Designing a nanobody against the phosphocarrier protein HPr

The target is HPr from Oscillospiraceae, a small protein that relays phosphate in bacterial sugar uptake.

Target sequence: MLCTREVTVQVPDGLHHQTAARFIQTANRFTSVVRVVYGDNNVNAKSLLGVLSLSIGAGTRITITADGADAGEALDALEQCLAGA

Starting nanobody: QVQLQESGGGLVQAGGSLRLSCAASGRTDGISAVGWFRQAPGTEREFVAAIAVRTGNTYYADSVKGRFTISIDKAKNTVYLQMNSLKPEDTAVYYCAALRRVSRTGDTEYWGQGTQVTVSS

The site combines a helical patch (Leu48, Leu49, Gly50, Leu52, Ser53), strand residues (Arg35 and Asn41 to Asn44) and loop residues (His16, His17, Asp40, Ser47, Ser55). Numbering is sequential along each chain rather than by an antibody scheme. All structures and binding outcomes here are computed, and none has been measured. Each design makes swaps in the incumbent, the best nanobody so far, and is compared with it.

1. What do Tyr59His and Glu109Asn do? In CDR2, Tyr59 rests against the target's His16, His17 and Leu52; in CDR3, Glu109 hydrogen-bonds to its Ser47. Predicted affinity is much lower, and no reliable binding geometry emerges. Both side chains shrink, which may weaken two anchors at once.

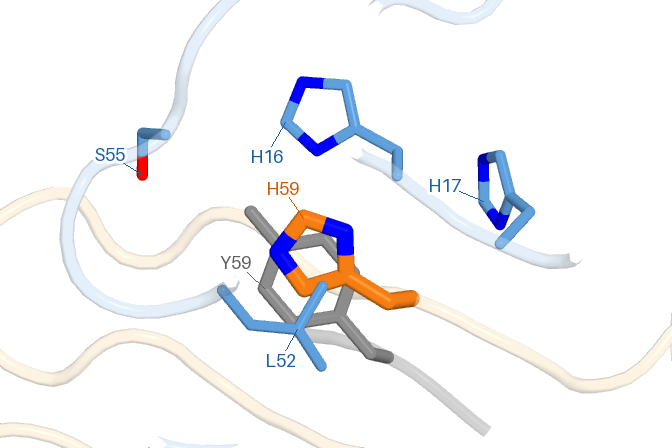
Tyr59His beside the target's His16, His17, Leu52 and Ser55, with the old side chain gray, the new one orange and target residues blue. Only one of the repeated predictions is pictured each time, with dashes for its possible hydrogen bonds; the text counts only contacts that most of the models share.

2. How do Gly35Ala and Leu99Glu fare? Gly35 in CDR1 grazes the target's Leu49, and Leu99 in CDR3 packs against it. The pair is predicted to impair binding severely, leaving the complex uncertain. Burying a charge against leucine is a plausible cause, though the added methyl could also crowd it.

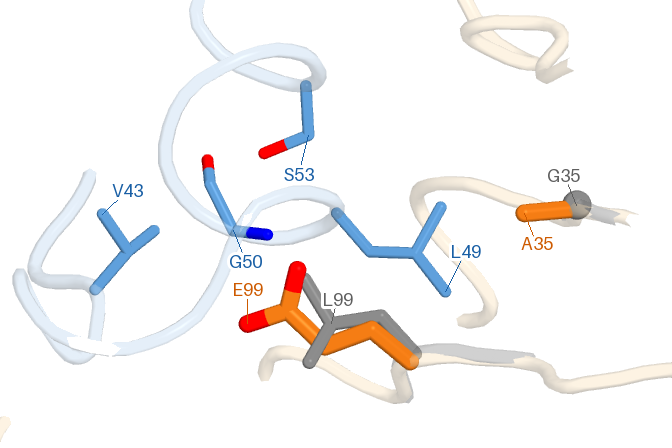
Leu99Glu and Gly35Ala, overlaid on the incumbent's pose, near the target's Val43, Leu49, Gly50 and Ser53.

3. What happens with Arg101Leu and Arg104Ser in CDR3? Arg101 hydrogen-bonds to the target's Asn41, and Arg104 forms a salt bridge with its Asp40. The swaps are predicted to be harmless but no real gain, so the incumbent stays. Leu101 lies against the target's Asn41 and Val43, while Ser104 finds no lasting partner. New packing may offset the lost polar bonds.

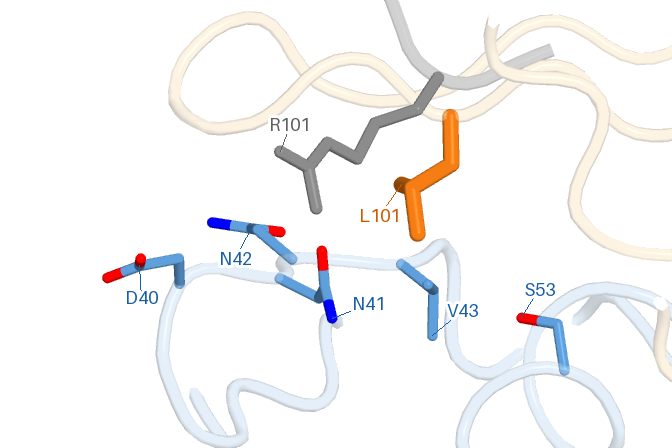
Arg101Leu near the target's Asp40, Asn41, Val43 and Ser53.

4. What about Arg104Ala with Gly106Asn? Arg104 pairs with the target's Asp40, and Gly106 brushes its Arg35 and Asn42. This design is inferior by the score. Ala104 makes a backbone hydrogen bond to the target's Asn42, which the binder's Thr105 now touches, but Asn106 holds nothing steadily. The binder's Ala33 and Asp107 lose packing on the target's Ser53 and Val43, respectively, suggesting an unfavorable shift in fit.

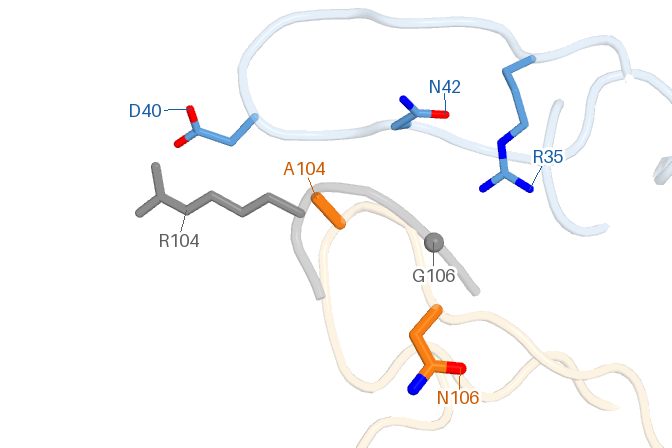
Arg104Ala and Gly106Asn by the target's Arg35, Asp40 and Asn42.

5. What comes of Ala33Leu and Leu99Tyr? Both original residues contact the target's Leu49, and Ala33 also meets its Ser53. The design is predicted to bind far worse and has no dependable placement. Two larger side chains probably overfill the space around the helix.

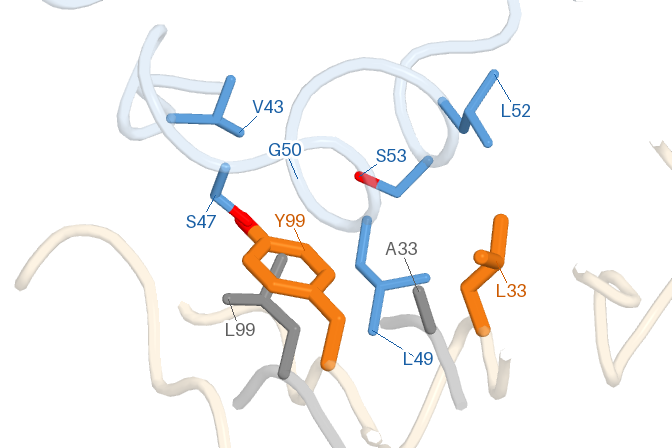
Leu99Tyr and Ala33Leu around the target's Leu49, Gly50, Leu52 and Ser53.

6. How does the nanobody respond to Tyr59Phe and Arg101His? Tyr59 sits on the target's His16, His17 and Leu52, and Arg101 bonds to its Asn41. Predicted affinity is lower. Phe59 keeps all three neighbors, while His101 touches the target's Asn41 and hydrogen-bonds to the Asp40 backbone. These contacts do not explain the drop, though the missing hydroxyl may matter.

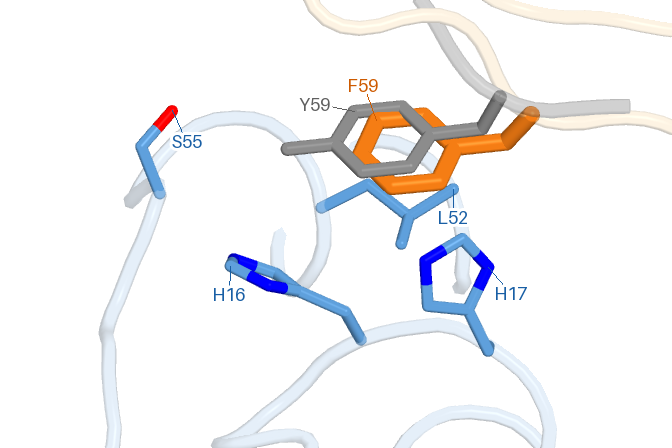
Tyr59Phe beside the target's His16, His17, Leu52 and Ser55.

7. What follows from Ala52Glu and Leu99Asp? The binder's Ala52, in CDR2, skims the target's Leu52, Ser53 and Ser55, while Leu99 leans on its Leu49. Together they are predicted to be very harmful, and no convincing complex forms. Both acids would likely shed water against an uncharged surface with little compensation.

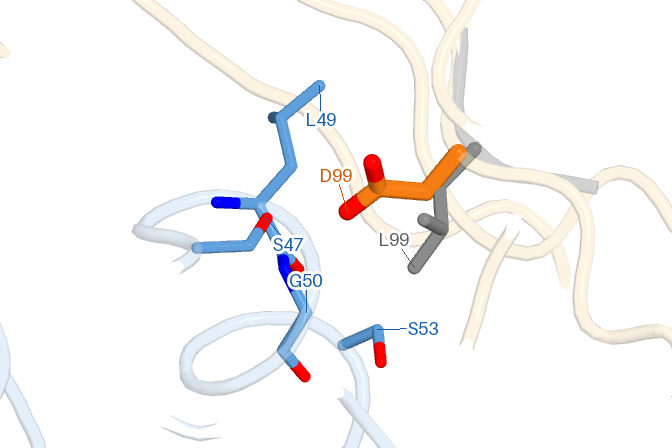
Leu99Asp, overlaid on the incumbent's pose, near the target's Ser47, Leu49, Gly50 and Ser53.

8. Where do Val34Leu and Tyr59His lead? Val34 in CDR1 hardly reaches the target's Leu49, and Tyr59 spans its His16, His17 and Leu52. The design is predicted to bind worse. Leu34 remains peripheral, His59 loses the target's His17, and the binder's Asp107 leaves the target's Val43. The smaller ring seems to cover this patch less well.

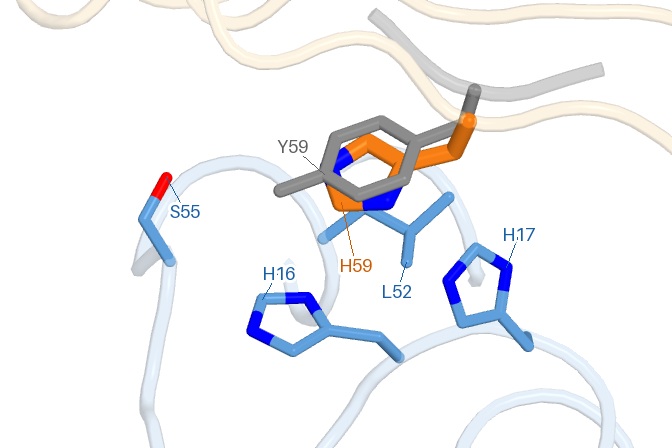
Tyr59His against the target's His16, His17, Leu52 and Ser55.

9. What is the effect of Ser32Ala and Leu99Asn? Ser32 in CDR1 lightly touches the target's Ser53, and Leu99 packs against its Leu49. Predicted affinity is higher, making this the incumbent. Ala32 stays marginal, Asn99 meets the target's Leu49 and Gly50, and the binder's Arg101 gains packing on the target's Val43 and a hydrogen bond to its Ser53. A compact, neutral amide may let CDR3 settle closer, though neither swap is tested alone.

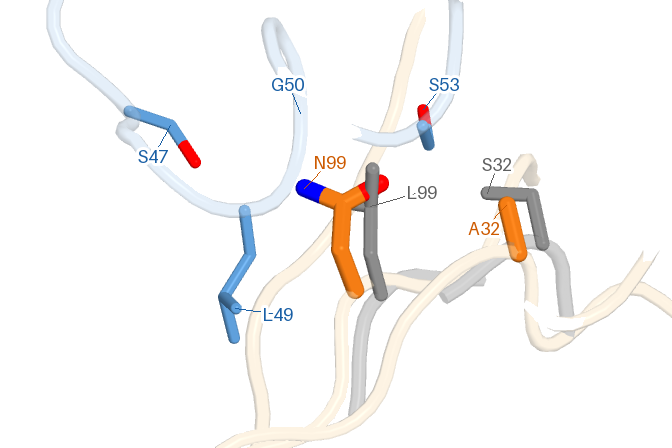
Leu99Asn and Ser32Ala near the target's Ser47, Leu49, Gly50 and Ser53.

10. How do Tyr59Leu and Asp107Gln turn out? Tyr59 now adds a hydrogen bond with the target's His16 to its packing. Asp107 in CDR3 forms a salt bridge with the target's Arg35, touches Val43 and bonds to the Asn44 backbone. The design is far inferior by the score, with no trustworthy pose. Losing both the ring and the charge probably undermines two well-connected anchors.

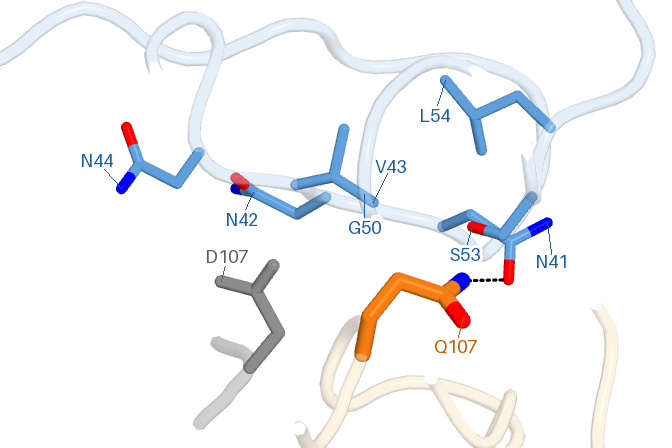
Asp107Gln near the target's Asn41, Asn42, Val43 and Asn44.

11. What do Ala97Gln and Asn99Asp bring? Ala97, at the base of CDR3, grazes the target's Leu49, while Asn99 contacts its Leu49 and Gly50. Predicted affinity is far lower, and the docking is unresolved. Aspartate nearly matches asparagine in shape, so charge is a suspect, as is glutamine's bulk.

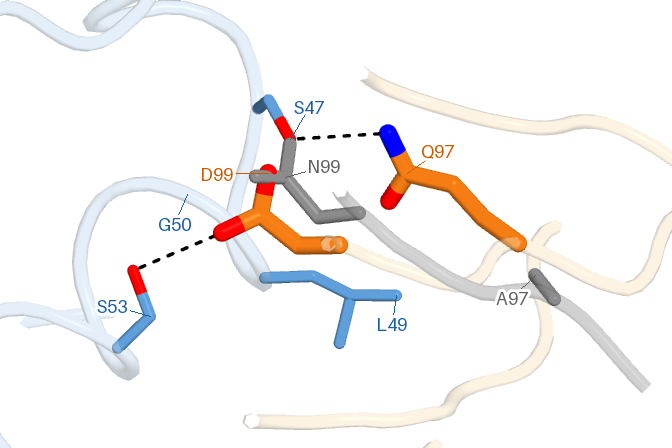
Asn99Asp and Ala97Gln by the target's Ser47, Leu49, Gly50 and Ser53.

12. What results from Ala52Leu and Arg101Leu? Ala52 only skims the target's Leu52, Ser53 and Ser55; Arg101 lies on its Asn41 and Val43 and bonds to Ser53. The pair is predicted to improve binding and joins the incumbent. The binder's Leu52 packs against the target's Leu52, and Leu101 keeps the packing without the hydrogen bond. Arg104 gains a salt bridge, packing and a backbone bond with the target's Asp40, although Ala33 loses the target's Ser53 and Asn99 its Gly50. Greater hydrophobic burial is a likely benefit.

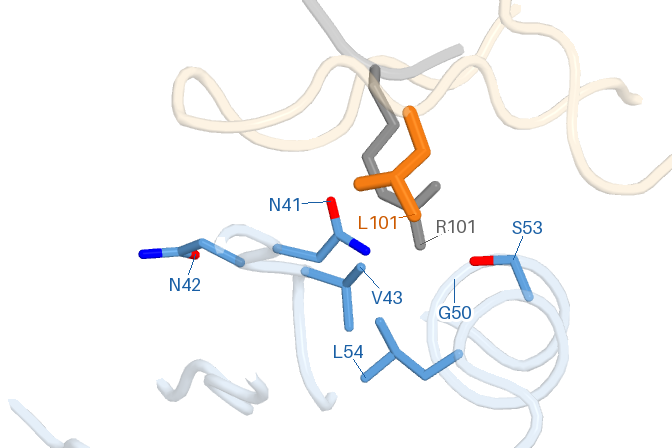
Arg101Leu near the target's Asn41, Val43, Gly50 and Ser53.

13. What happens with Val34Met and Arg104Pro? Val34 sits at the fringe of the target's Leu49, while Arg104 grips its Asp40 through side chain and backbone. The swaps are predicted to be harmful. Met34 stays on the fringe, and Pro104 merely brushes the target's Asp40 and Asn42. Proline has neither a charge nor a backbone NH, which may explain the lost grip.

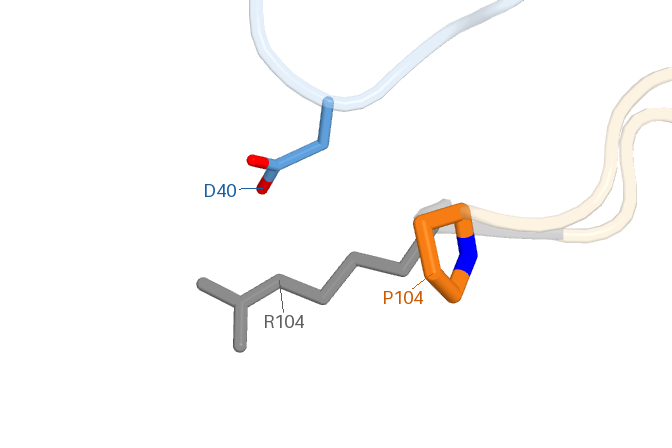
Arg104Pro beside the target's Asp40.

14. How do Tyr59Glu and Ala98Pro compare with the incumbent? Tyr59 bonds to the target's His16 and covers His16, His17 and Leu52; Ala98 in CDR3 scarcely touches its Leu49. This design is predicted to bind much worse. Glu59 hydrogen-bonds to both histidines but stops packing on His16, Pro98 stays peripheral, and Asn99 gains a bond to the target's Ser53. Extra hydrogen bonds apparently cannot replace the ring, or proline may strain the loop.

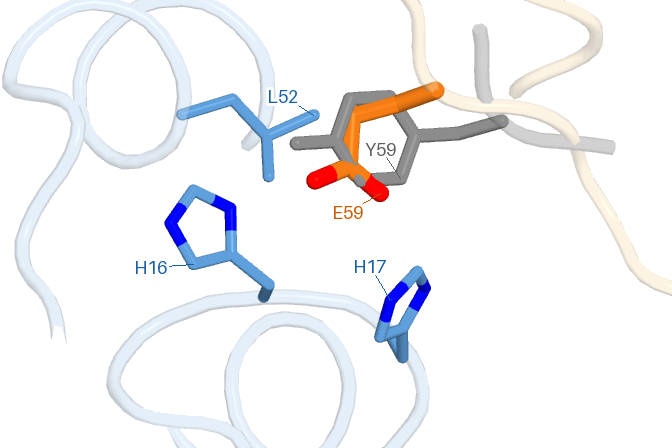
Tyr59Glu with the target's His16, His17 and Leu52.

15. What about Ala97Lys and Ser103Asn in CDR3? Ala97 makes glancing contact with the target's Leu49, as Ser103 does with its Asp40 and Asn41. The pair is predicted to impair binding greatly. Lys97 now presses on the target's Leu49, and Asn103 on its Asp40. Despite the added contact, a long, charged side chain is probably costly beside that leucine.

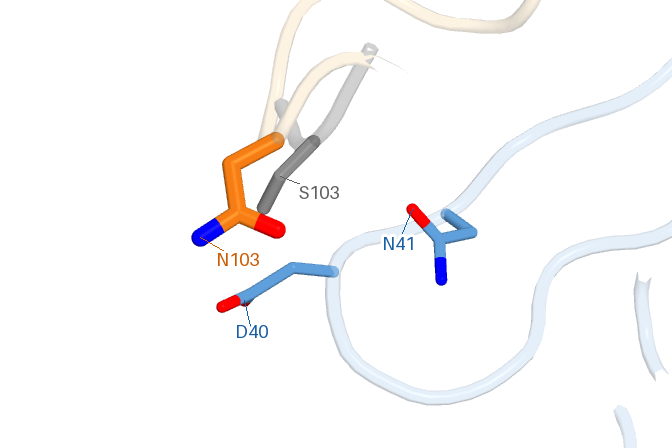
Ser103Asn next to the target's Asp40 and Asn41.

16. What comes of Val34Met and Gly106Tyr? Val34 just reaches the target's Leu49, and Gly106 its Asn42. The result is superior by the score and becomes the incumbent. Tyr106 lies against the target's Arg35 and Asn42, while Met34 remains marginal. The binder's Ala32 and Ala33 pack on the target's Ser53 and Asn99 bonds to it, though Ala33 leaves the target's Leu49. Aromatic rings suit arginine's flat, charged group, so tyrosine may contribute, but its effect is not isolated.

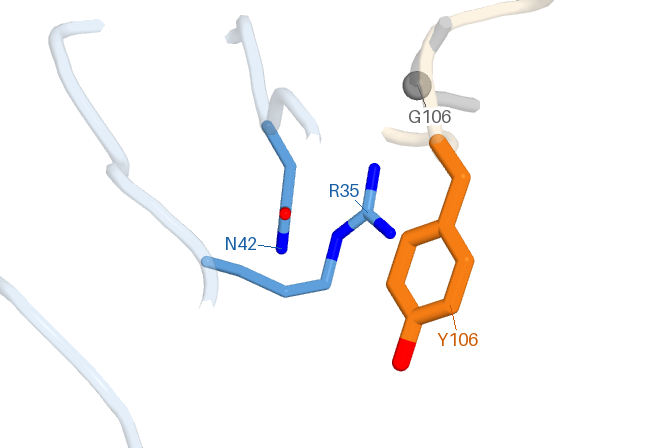
Gly106Tyr beside the target's Arg35 and Asn42.

Design 16 is the best overall, carrying Ser32Ala, Val34Met, Ala52Leu, Leu99Asn, Arg101Leu and Gly106Tyr. Its interface is modelled confidently, and its predicted affinity is much higher than the starting nanobody's.

Final nanobody: QVQLQESGGGLVQAGGSLRLSCAASGRTDGIAAMGWFRQAPGTEREFVAAILVRTGNTYYADSVKGRFTISIDKAKNTVYLQMNSLKPEDTAVYYCAANRLVSRTYDTEYWGQGTQVTVSS

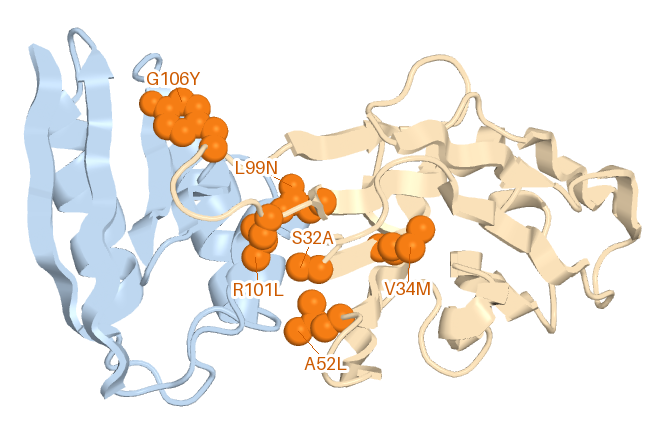
The final complex, with the target pale blue, the binder pale orange and side chains that differ from the start as orange spheres.

So what does this target want from a binder? Because the swaps come in pairs, single-position preferences are inferences. Over the helical patch, the predictions favor uncharged, well-fitted side chains: framework Phe37 and Phe47 on the target's Leu49 and Leu48, leucine at 52 on its Leu52, alanines at 32 and 33 by its Ser53, and Asn99 between its Leu49 and Ser53. They favor Tyr59 at the target's histidines, since every design replacing it scores lower.

Along the strand and loops, they favor Leu101 on the target's Asn41, Ser103 and Arg104 at its Asp40, Tyr106 and the acidic Asp107 at its Arg35, and Glu109 at its Ser47. They disfavor acids at binder positions 52 and 99, added bulk at 33, 97 and 99, and proline at 98 or 104.